# Editing a nanobody against a YCII-related domain-containing protein

The target was a YCII-related domain-containing protein from *Jiulongibacter sediminis*.

Target sequence: MPQYVITAHDFKDKNALKRRTEARPDHLEKAKELKDKGNFVKSAALLDENQNMNGSVMLMDFESEEELQQWLKSEPYILQKVWDKVDIAEAKIATL

Starting nanobody, numbered sequentially along the chain: QVQLVESGGGSVQAGGSLRLSCAASGSTSRIFVMGWFRQAPGKEREGVAALSVVTGTTYYADSVKGRFTVSLDNAKNTVYLQMNSLKPEDTALYYCAADTIPRGSDALGLDYKYWGQGTQVTVSA

In silico complex, binder last:
């Protein structure tokens, strides 16, 4: 199954962190759904110099780029304007 | 495979208006963002306006803010550029572009995946 690294950077306006905080329960619920389907491997929030969350790294398994695209279009952080830009790279996730 | 076809170019006098259209076809469900770009003779191509098809967020170059409006008709997979208060400096070949990732604040950058052939806009003094 193809694996992906998704790197997302949040909007930088003064209300961006508030939107992230408000959207986070929906984001985590979507991630749990993906985990139950075998699509979620790991994620981390990126932090700024003040220890505030300002981005995300998602390690994901999808059967195709089309499945990944369908997830992104339903992702709460995209719909609620938390993530500004998103980079996608196909990857091999190490197992240790 | 996304194909983009622009239309609506033409000649107008300064102060006039034009509306450009860009119809997308093919794998349009993969599109996250659509943008308008322009290239005047002897100049580099530059971003003009863009719109996220998912969030509706719009982006504008400073030179066109308040004069140009980008909009989307989801039912027709068509993005529009309404150009008002046109100036001779707006004379250029206008291109439509589309990308399959969210670009955010880089929405006016030139590295879009899909491009149209362009439509000419000429504004006379």
């Amino acid at each position: 199954m193809p694996q992906y690294v998704i790197t997302a950077h949040d909007f930088k306006d003064k209300n961006a962190l508030k939107r992230r905080t408000e959207a986070r329960p929906d984001h985590l619920e979507k991630a749990k759904e993906l985990k139950d389907k075998g699509n979620f491997v790991k994620s981390a929030a990126l932090l700024d110099e003040n220890q505030n969350m300002n981005g995300s790294v998602m390690l994901m398994d999808f059967e195709s780029e089309e499945e990944l695209q369908q997830w992104l279009k339903s992702e709460p952080y995209i719909l609620q304007k938390v993530w500004d830009k998103v980079d996608i790279a196909e990857a091999k996730i190490a197992t240790l | 495979q996304v194909q983009l076809v622009e239309s609506g170019g033409g000649s107008v006098q300064a102060g006039g208006s034009l509306r450009l259209s860009c119809a997308a076809s093919g794998s349009t469900s993969r599109i996250f963002v659509m943008g308008w770009f322009r290239q005047a003779p002897g100049k580099e191509r530059e971003g003009v306006a863009a719109l996220s098809v998912v969030t509706g967020t719009t982006y504008y170059a400073d030179s066109v803010k308040g004069r140009f409006t980008v909009s989307l008709d989801n039912a027709k997979n068509t993005v529009y550029l309404q150009m008002n208060s046109l100036k001779p400096e707006d004379t250029a070949l206008y291109y439509c572009a589309a990308d399959t990732i969210p670009r955010g604040s880089d929405a006016l950058g030139l590295d879009y995946k899909y491009w149209g052939q362009g439509t000419q806009v000429t504004v006379s003094a």

All structures and binding outcomes described here were predicted by a model rather than measured.

## F to R at 32, T to N at 55

The first variant changed F to R at position 32 in CDR1 and T to N at position 55 in CDR2. It came out far behind its parent, the starting nanobody, in the prediction. F32 had rested against target L72 and K73, while T55 had grazed target I78 and K81. Lost aromatic packing is a plausible cause, but the variant could not be placed reliably.

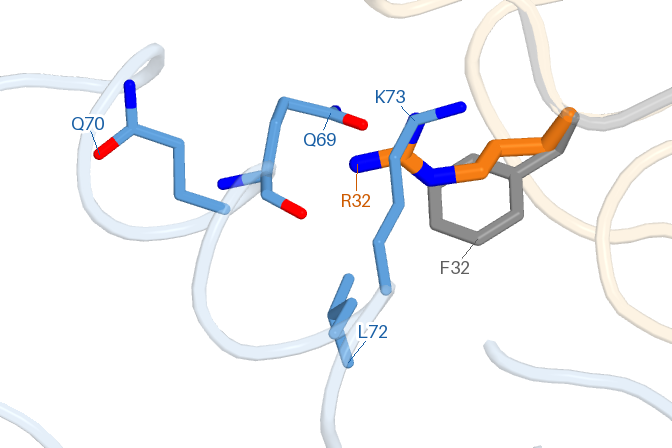
F to R at 32, overlaid on the parent's pose, with the old side chain gray, the new one orange and target Q69, Q70, L72 and K73 blue. Dashes in these pictures mark polar contacts in a single prediction; a bond that most other predictions lack is treated as absent in the text.

## I to L at 101, D to Y at 106

In CDR3, I to L at position 101 and D to Y at position 106 left predicted binding about the same, and the parent stayed. Leucine preserved the packing on target I88. Tyrosine traded a salt bridge with target K85 for packing against D84 and K85, perhaps an even exchange.

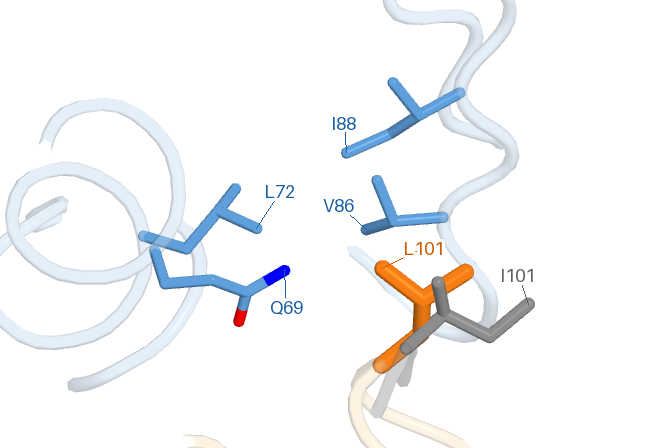
I to L at 101, with target Q69, L72, V86 and I88.

## I to L at 31

Changing I to L at position 31 in CDR1 came out level in the prediction and was not kept. Both residues hydrogen-bonded to target K73 through their backbone, which a similar side chain can leave undisturbed.

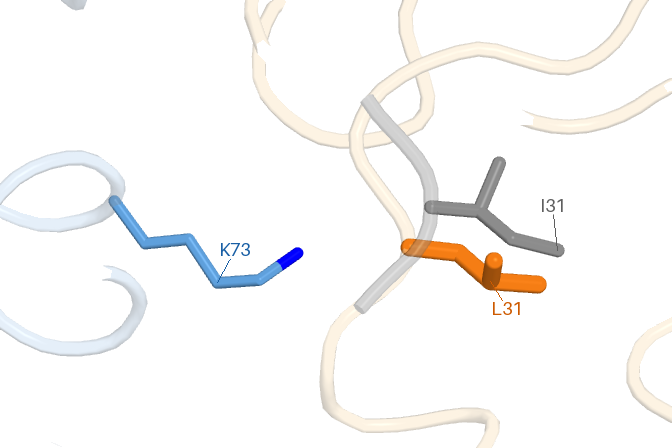
I to L at 31, beside target K73.

## T to S at 100, G to E at 104

The CDR3 pair of T to S at position 100 and G to E at position 104 was disfavored by the calculation. T100 had only brushed target Q69, whereas G104 had shared a backbone hydrogen bond with target D84. Glutamate may have crowded or repelled that aspartate, though no dependable pose emerged to show it.

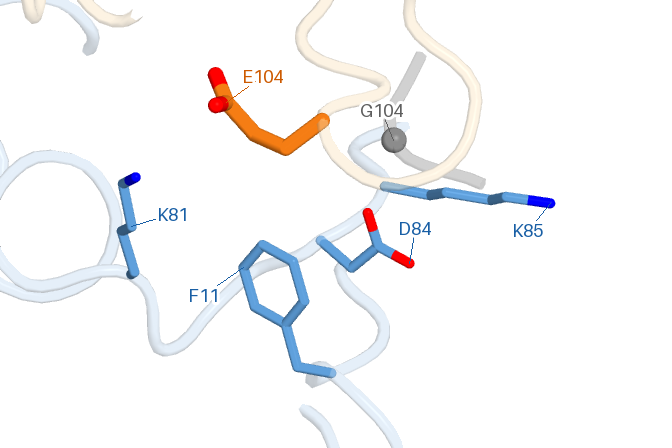
G to E at 104, with target F11, K81, D84 and K85.

## S to Y at 29

With S to Y at position 29 in CDR1, the variant was predicted to bind more tightly and became the parent. The backbone hydrogen bond to target K73 remained, and tyrosine added packing against E66 on the target's helix. The ring probably covered surface that serine could not reach.

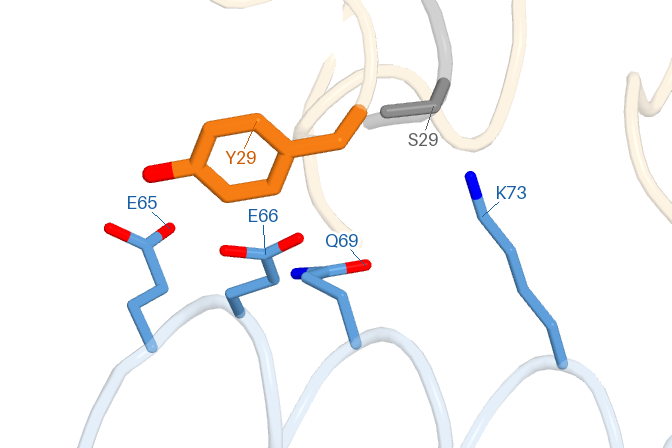
S to Y at 29, with target E65, E66, Q69 and K73.

## Y to F at 29

An edit of Y to F at position 29 made little predicted difference, so tyrosine stayed. Phenylalanine kept the contacts with target E66 and K73 and also lay against Q69, suggesting that the ring mattered more than the hydroxyl.

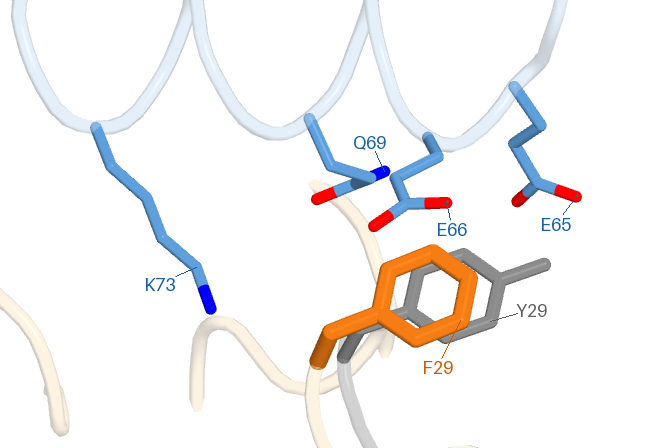
Y to F at 29, with target E65, E66, Q69 and K73.

## S to N at 52, Y to R at 59

Two CDR2 edits, S to N at position 52 and Y to R at position 59, came out ahead in the prediction and were carried forward. Neither position touched the target consistently before or after, so the contacts did not explain the gain.

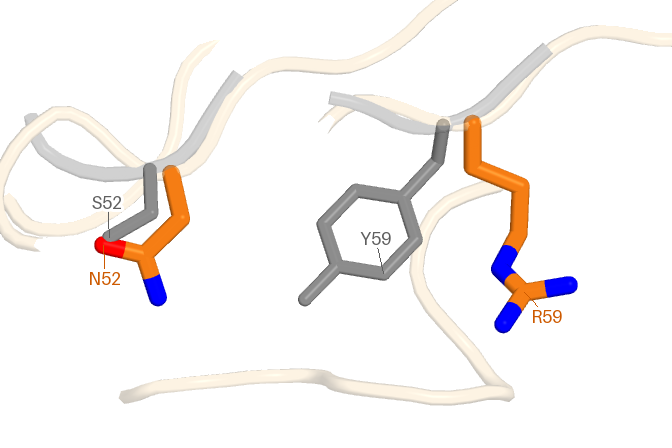
Y to R at 59 and S to N at 52, with no target residue near enough to draw.

## T to N at 55, R to K at 103

A variant with T to N at position 55 in CDR2 and R to K at position 103 in CDR3 was expected to be a much stronger binder, and became the parent. Where threonine had packed on target I78, asparagine hydrogen-bonded to that residue's backbone and leaned on K81. Binder position 103 still only skimmed target D84 and K85.

Elsewhere, binder V54 gained packing on target I78, T57 met target F11, and R59 formed a salt bridge with target D84. Binder S105 lost its hydrogen bonding to D84, and D106 its packing on target K85. Closer engagement of CDR2 probably outweighed these losses, although neither edit was tested alone.

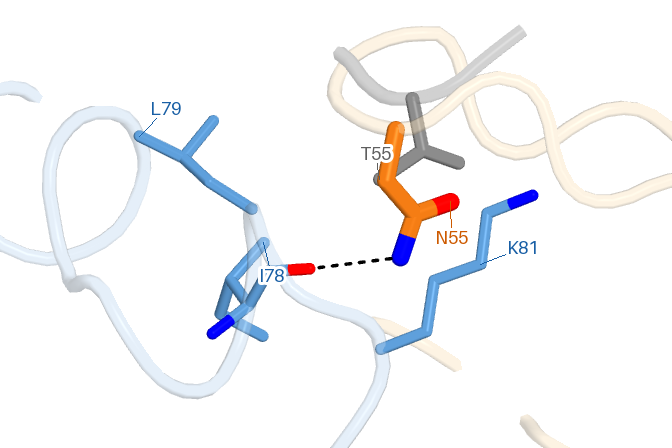
T to N at 55, with target I78, L79 and K81.

## F to Q at 32, K to Y at 103

Combining F to Q at position 32 with K to Y at position 103 was heavily disfavored by the calculation. F32 had nestled against target L72, K73 and I78, while K103 had made only glancing contact. Polar glutamine may have suited that largely nonpolar patch poorly, but the pose was uncertain and tyrosine could also have contributed.

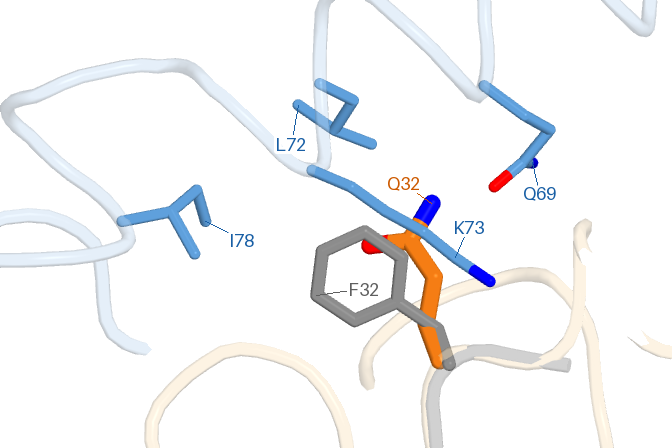
F to Q at 32, overlaid on the parent's pose, with target Q69, L72, K73 and I78.

## R to F at 59

After R to F at position 59, the nanobody was predicted to bind more weakly. The salt bridge with target D84 disappeared and no lasting contact replaced it, probably because phenylalanine offers a carboxylate neither a positive charge nor a hydrogen-bond donor.

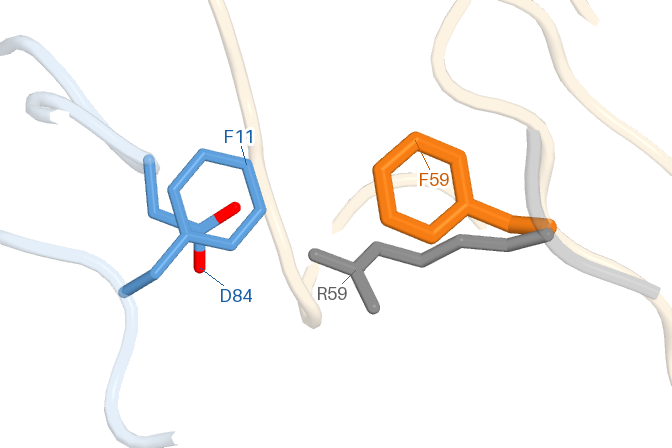
R to F at 59, with target F11 and D84.

## R to Q at 59, T to A at 100

The variant with R to Q at position 59 and T to A at position 100 came out behind in the prediction. Alanine retained the backbone hydrogen bond to target Q69, and binder Y29 gained packing on target E65. Glutamine lost hold of target D84, making the missing salt bridge the likelier cause.

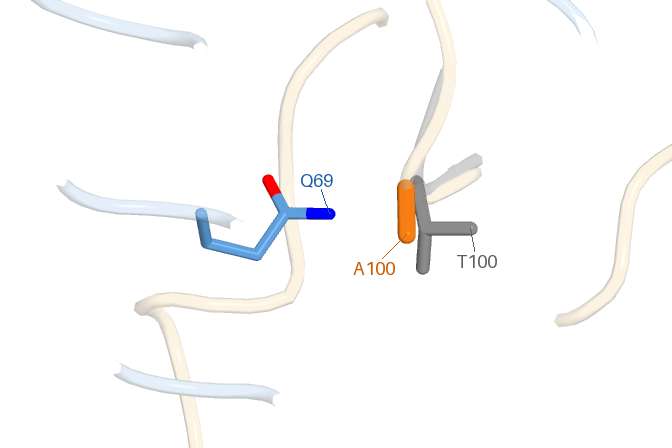
T to A at 100, beside target Q69.

## G to A at 104, S to D at 105

Changing G to A at position 104 and S to D at position 105 was expected to give a much weaker binder. Alanine pressed against target D84 and K85 but lacked glycine's backbone hydrogen bond to D84. Binder position 105 lost its faint contact with D84. Both the broken bond and the added negative charge may have hurt.

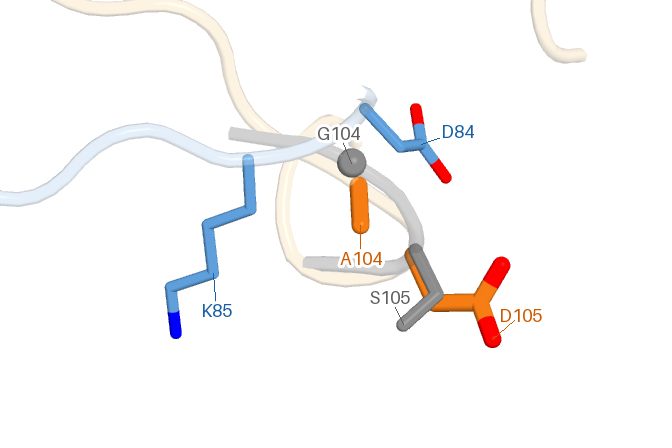
G to A at 104 and S to D at 105, with target D84 and K85.

## R to F at 59, D to G at 106

Pairing R to F at position 59 with D to G at position 106 put the variant far behind in the prediction. The salt bridges to target D84 and K85 both vanished. Since the edit at 59 had cost less alone, glycine at 106 apparently added to the damage.

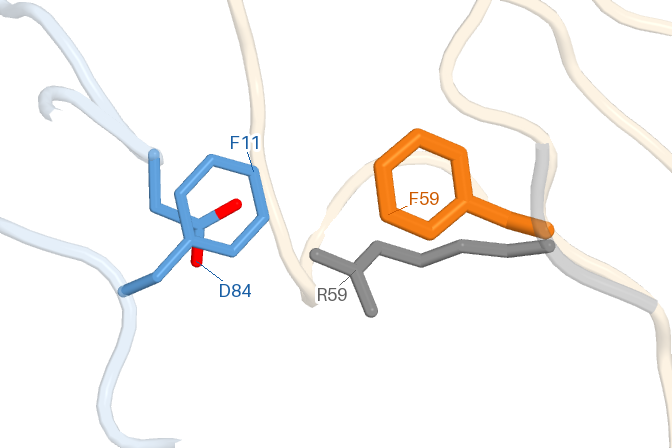
R to F at 59, near target F11 and D84.

## P to R at 102

With P to R at position 102 in CDR3, the variant was predicted to bind far more weakly. Proline had packed on target V86 and paired with its backbone. Its rigid ring may have held the loop against that strand, though the arginine variant gave no trustworthy pose for comparison.

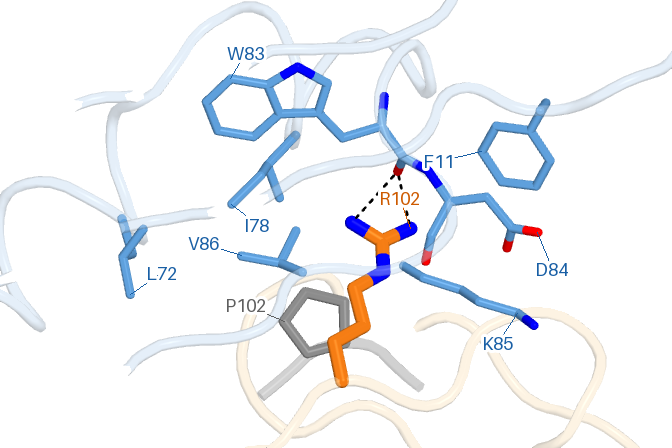
P to R at 102, with target residues including I78, D84, K85 and V86.

## N to V at 55, G to F at 104

Together, N to V at position 55 and G to F at position 104 were strongly disfavored by the calculation. Each exchanged a hydrogen bond to the target's backbone for packing, valine on target I78 and L79, phenylalanine on target F11 and D84. Binder S105 regained hydrogen bonding to D84, but V54, T57 and R59 lost the contacts they had gained, and binder D106 sat near the like-charged D84. The new packing seemed a poor substitute.

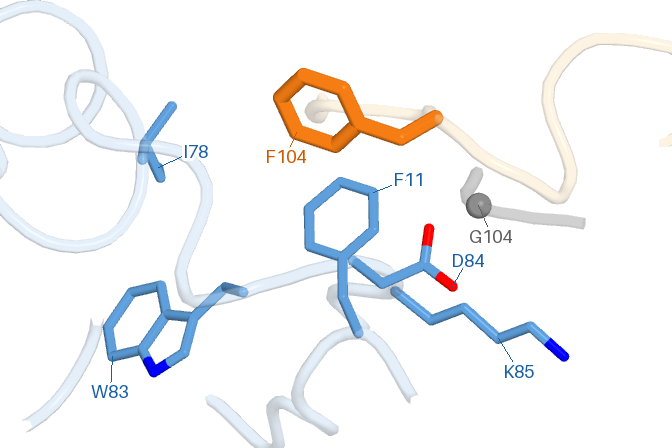
G to F at 104, with target F11, I78, W83, D84 and K85.

## R to Y at 59, I to L at 101

A variant with R to Y at position 59 and I to L at position 101 roughly tied with the parent in the prediction and was not adopted. Tyrosine replaced the salt bridge to target D84 with a hydrogen bond, perhaps supplying the donor that phenylalanine lacked. Leucine kept target I88 but lost V86. In CDR1, R30 moved its salt bridge from target E65 to E66 and gained a backbone hydrogen bond to Q69, while Y29 traded packing on target Q69 for a hydrogen bond to E66.

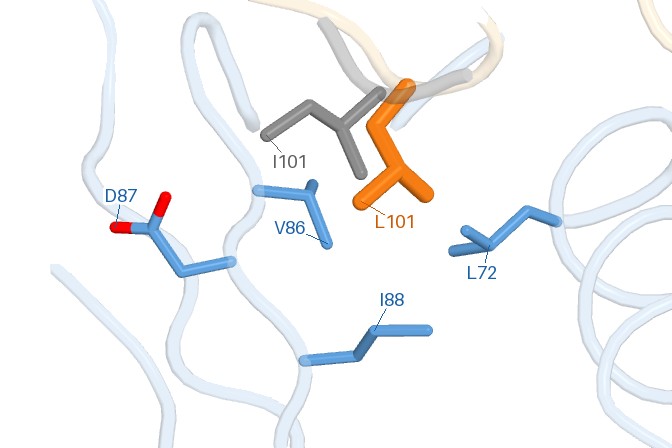
I to L at 101, with target L72, V86, D87 and I88.

## G to S at 104

The single edit of G to S at position 104 came out far behind in the prediction. Serine touched target D84 without the backbone hydrogen bond, and binder N55 gained packing on target L79. Even a small side chain seemed to disrupt backbone pairing, possibly because the loop needed a shape that glycine adopts most easily.

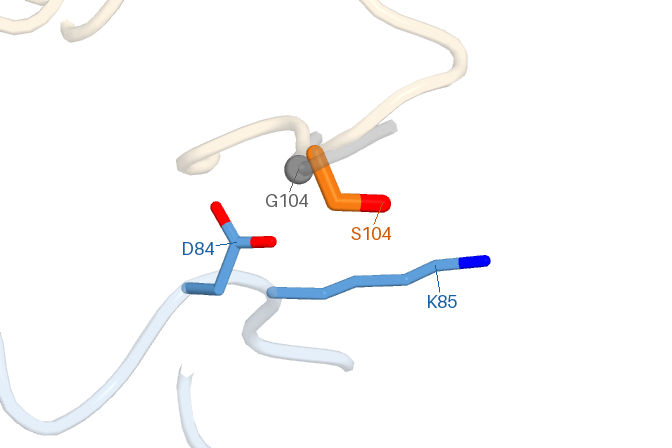
G to S at 104, with target D84 and K85.

## T to M at 57

With T to M at position 57 in CDR2, the nanobody was expected to be a far weaker binder. Methionine kept the packing on target F11 and also reached K81. Binder P102 gained packing on target I78, and S105 hydrogen-bonded to target D84. These added contacts did not explain the loss.

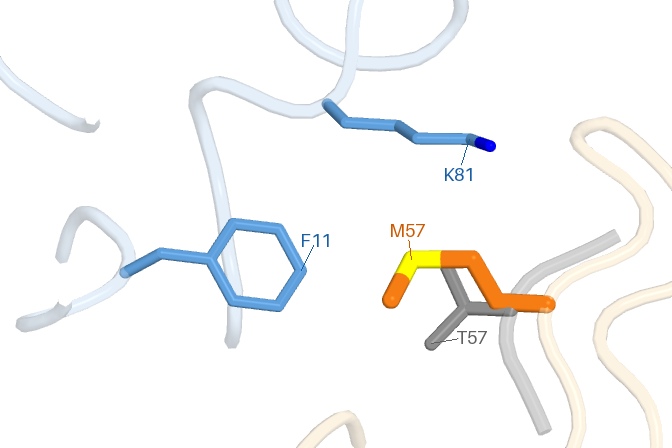
T to M at 57, with target F11 and K81.

## The resulting design and what the target wants

The best design carried S to Y at position 29, S to N at 52, T to N at 55, Y to R at 59 and R to K at 103. It was predicted to bind far more tightly than the starting nanobody, with a confidently modelled interface.

Final sequence: QVQLVESGGGSVQAGGSLRLSCAASGSTYRIFVMGWFRQAPGKEREGVAALNVVNGTTRYADSVKGRFTVSLDNAKNTVYLQMNSLKPEDTALYYCAADTIPKGSDALGLDYKYWGQGTQVTVSA

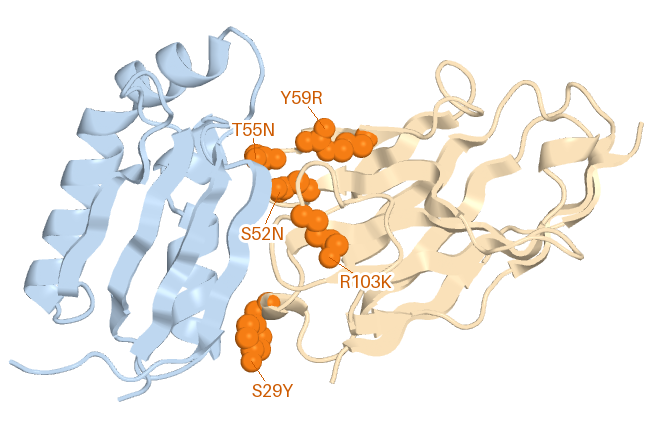
The final complex, with the target pale blue, the binder pale orange and the side chains that differ from the start as orange spheres.

Against the target's helices, the predictions favored aromatic rings in CDR1: tyrosine or phenylalanine at 29 beside target E66, and F32 on target L72, K73 and I78. In CDR2, they favored N55 bonding to the backbone of target I78, threonine over methionine at 57 beside target F11, and a donor at 59 that reached target D84, either arginine or apparently tyrosine.

Along the target's strand, they favored P102 and G104 pairing with the backbone of target V86 and D84, isoleucine or leucine at 101 against target I88, and a side chain at 106 that engaged target K85.

The predictions argued against any side chain at 104, arginine at 102, losing contact with target D84 or K85, and probably polar residues at 32. Variants that traded backbone hydrogen bonds for extra packing consistently fell behind in the calculation.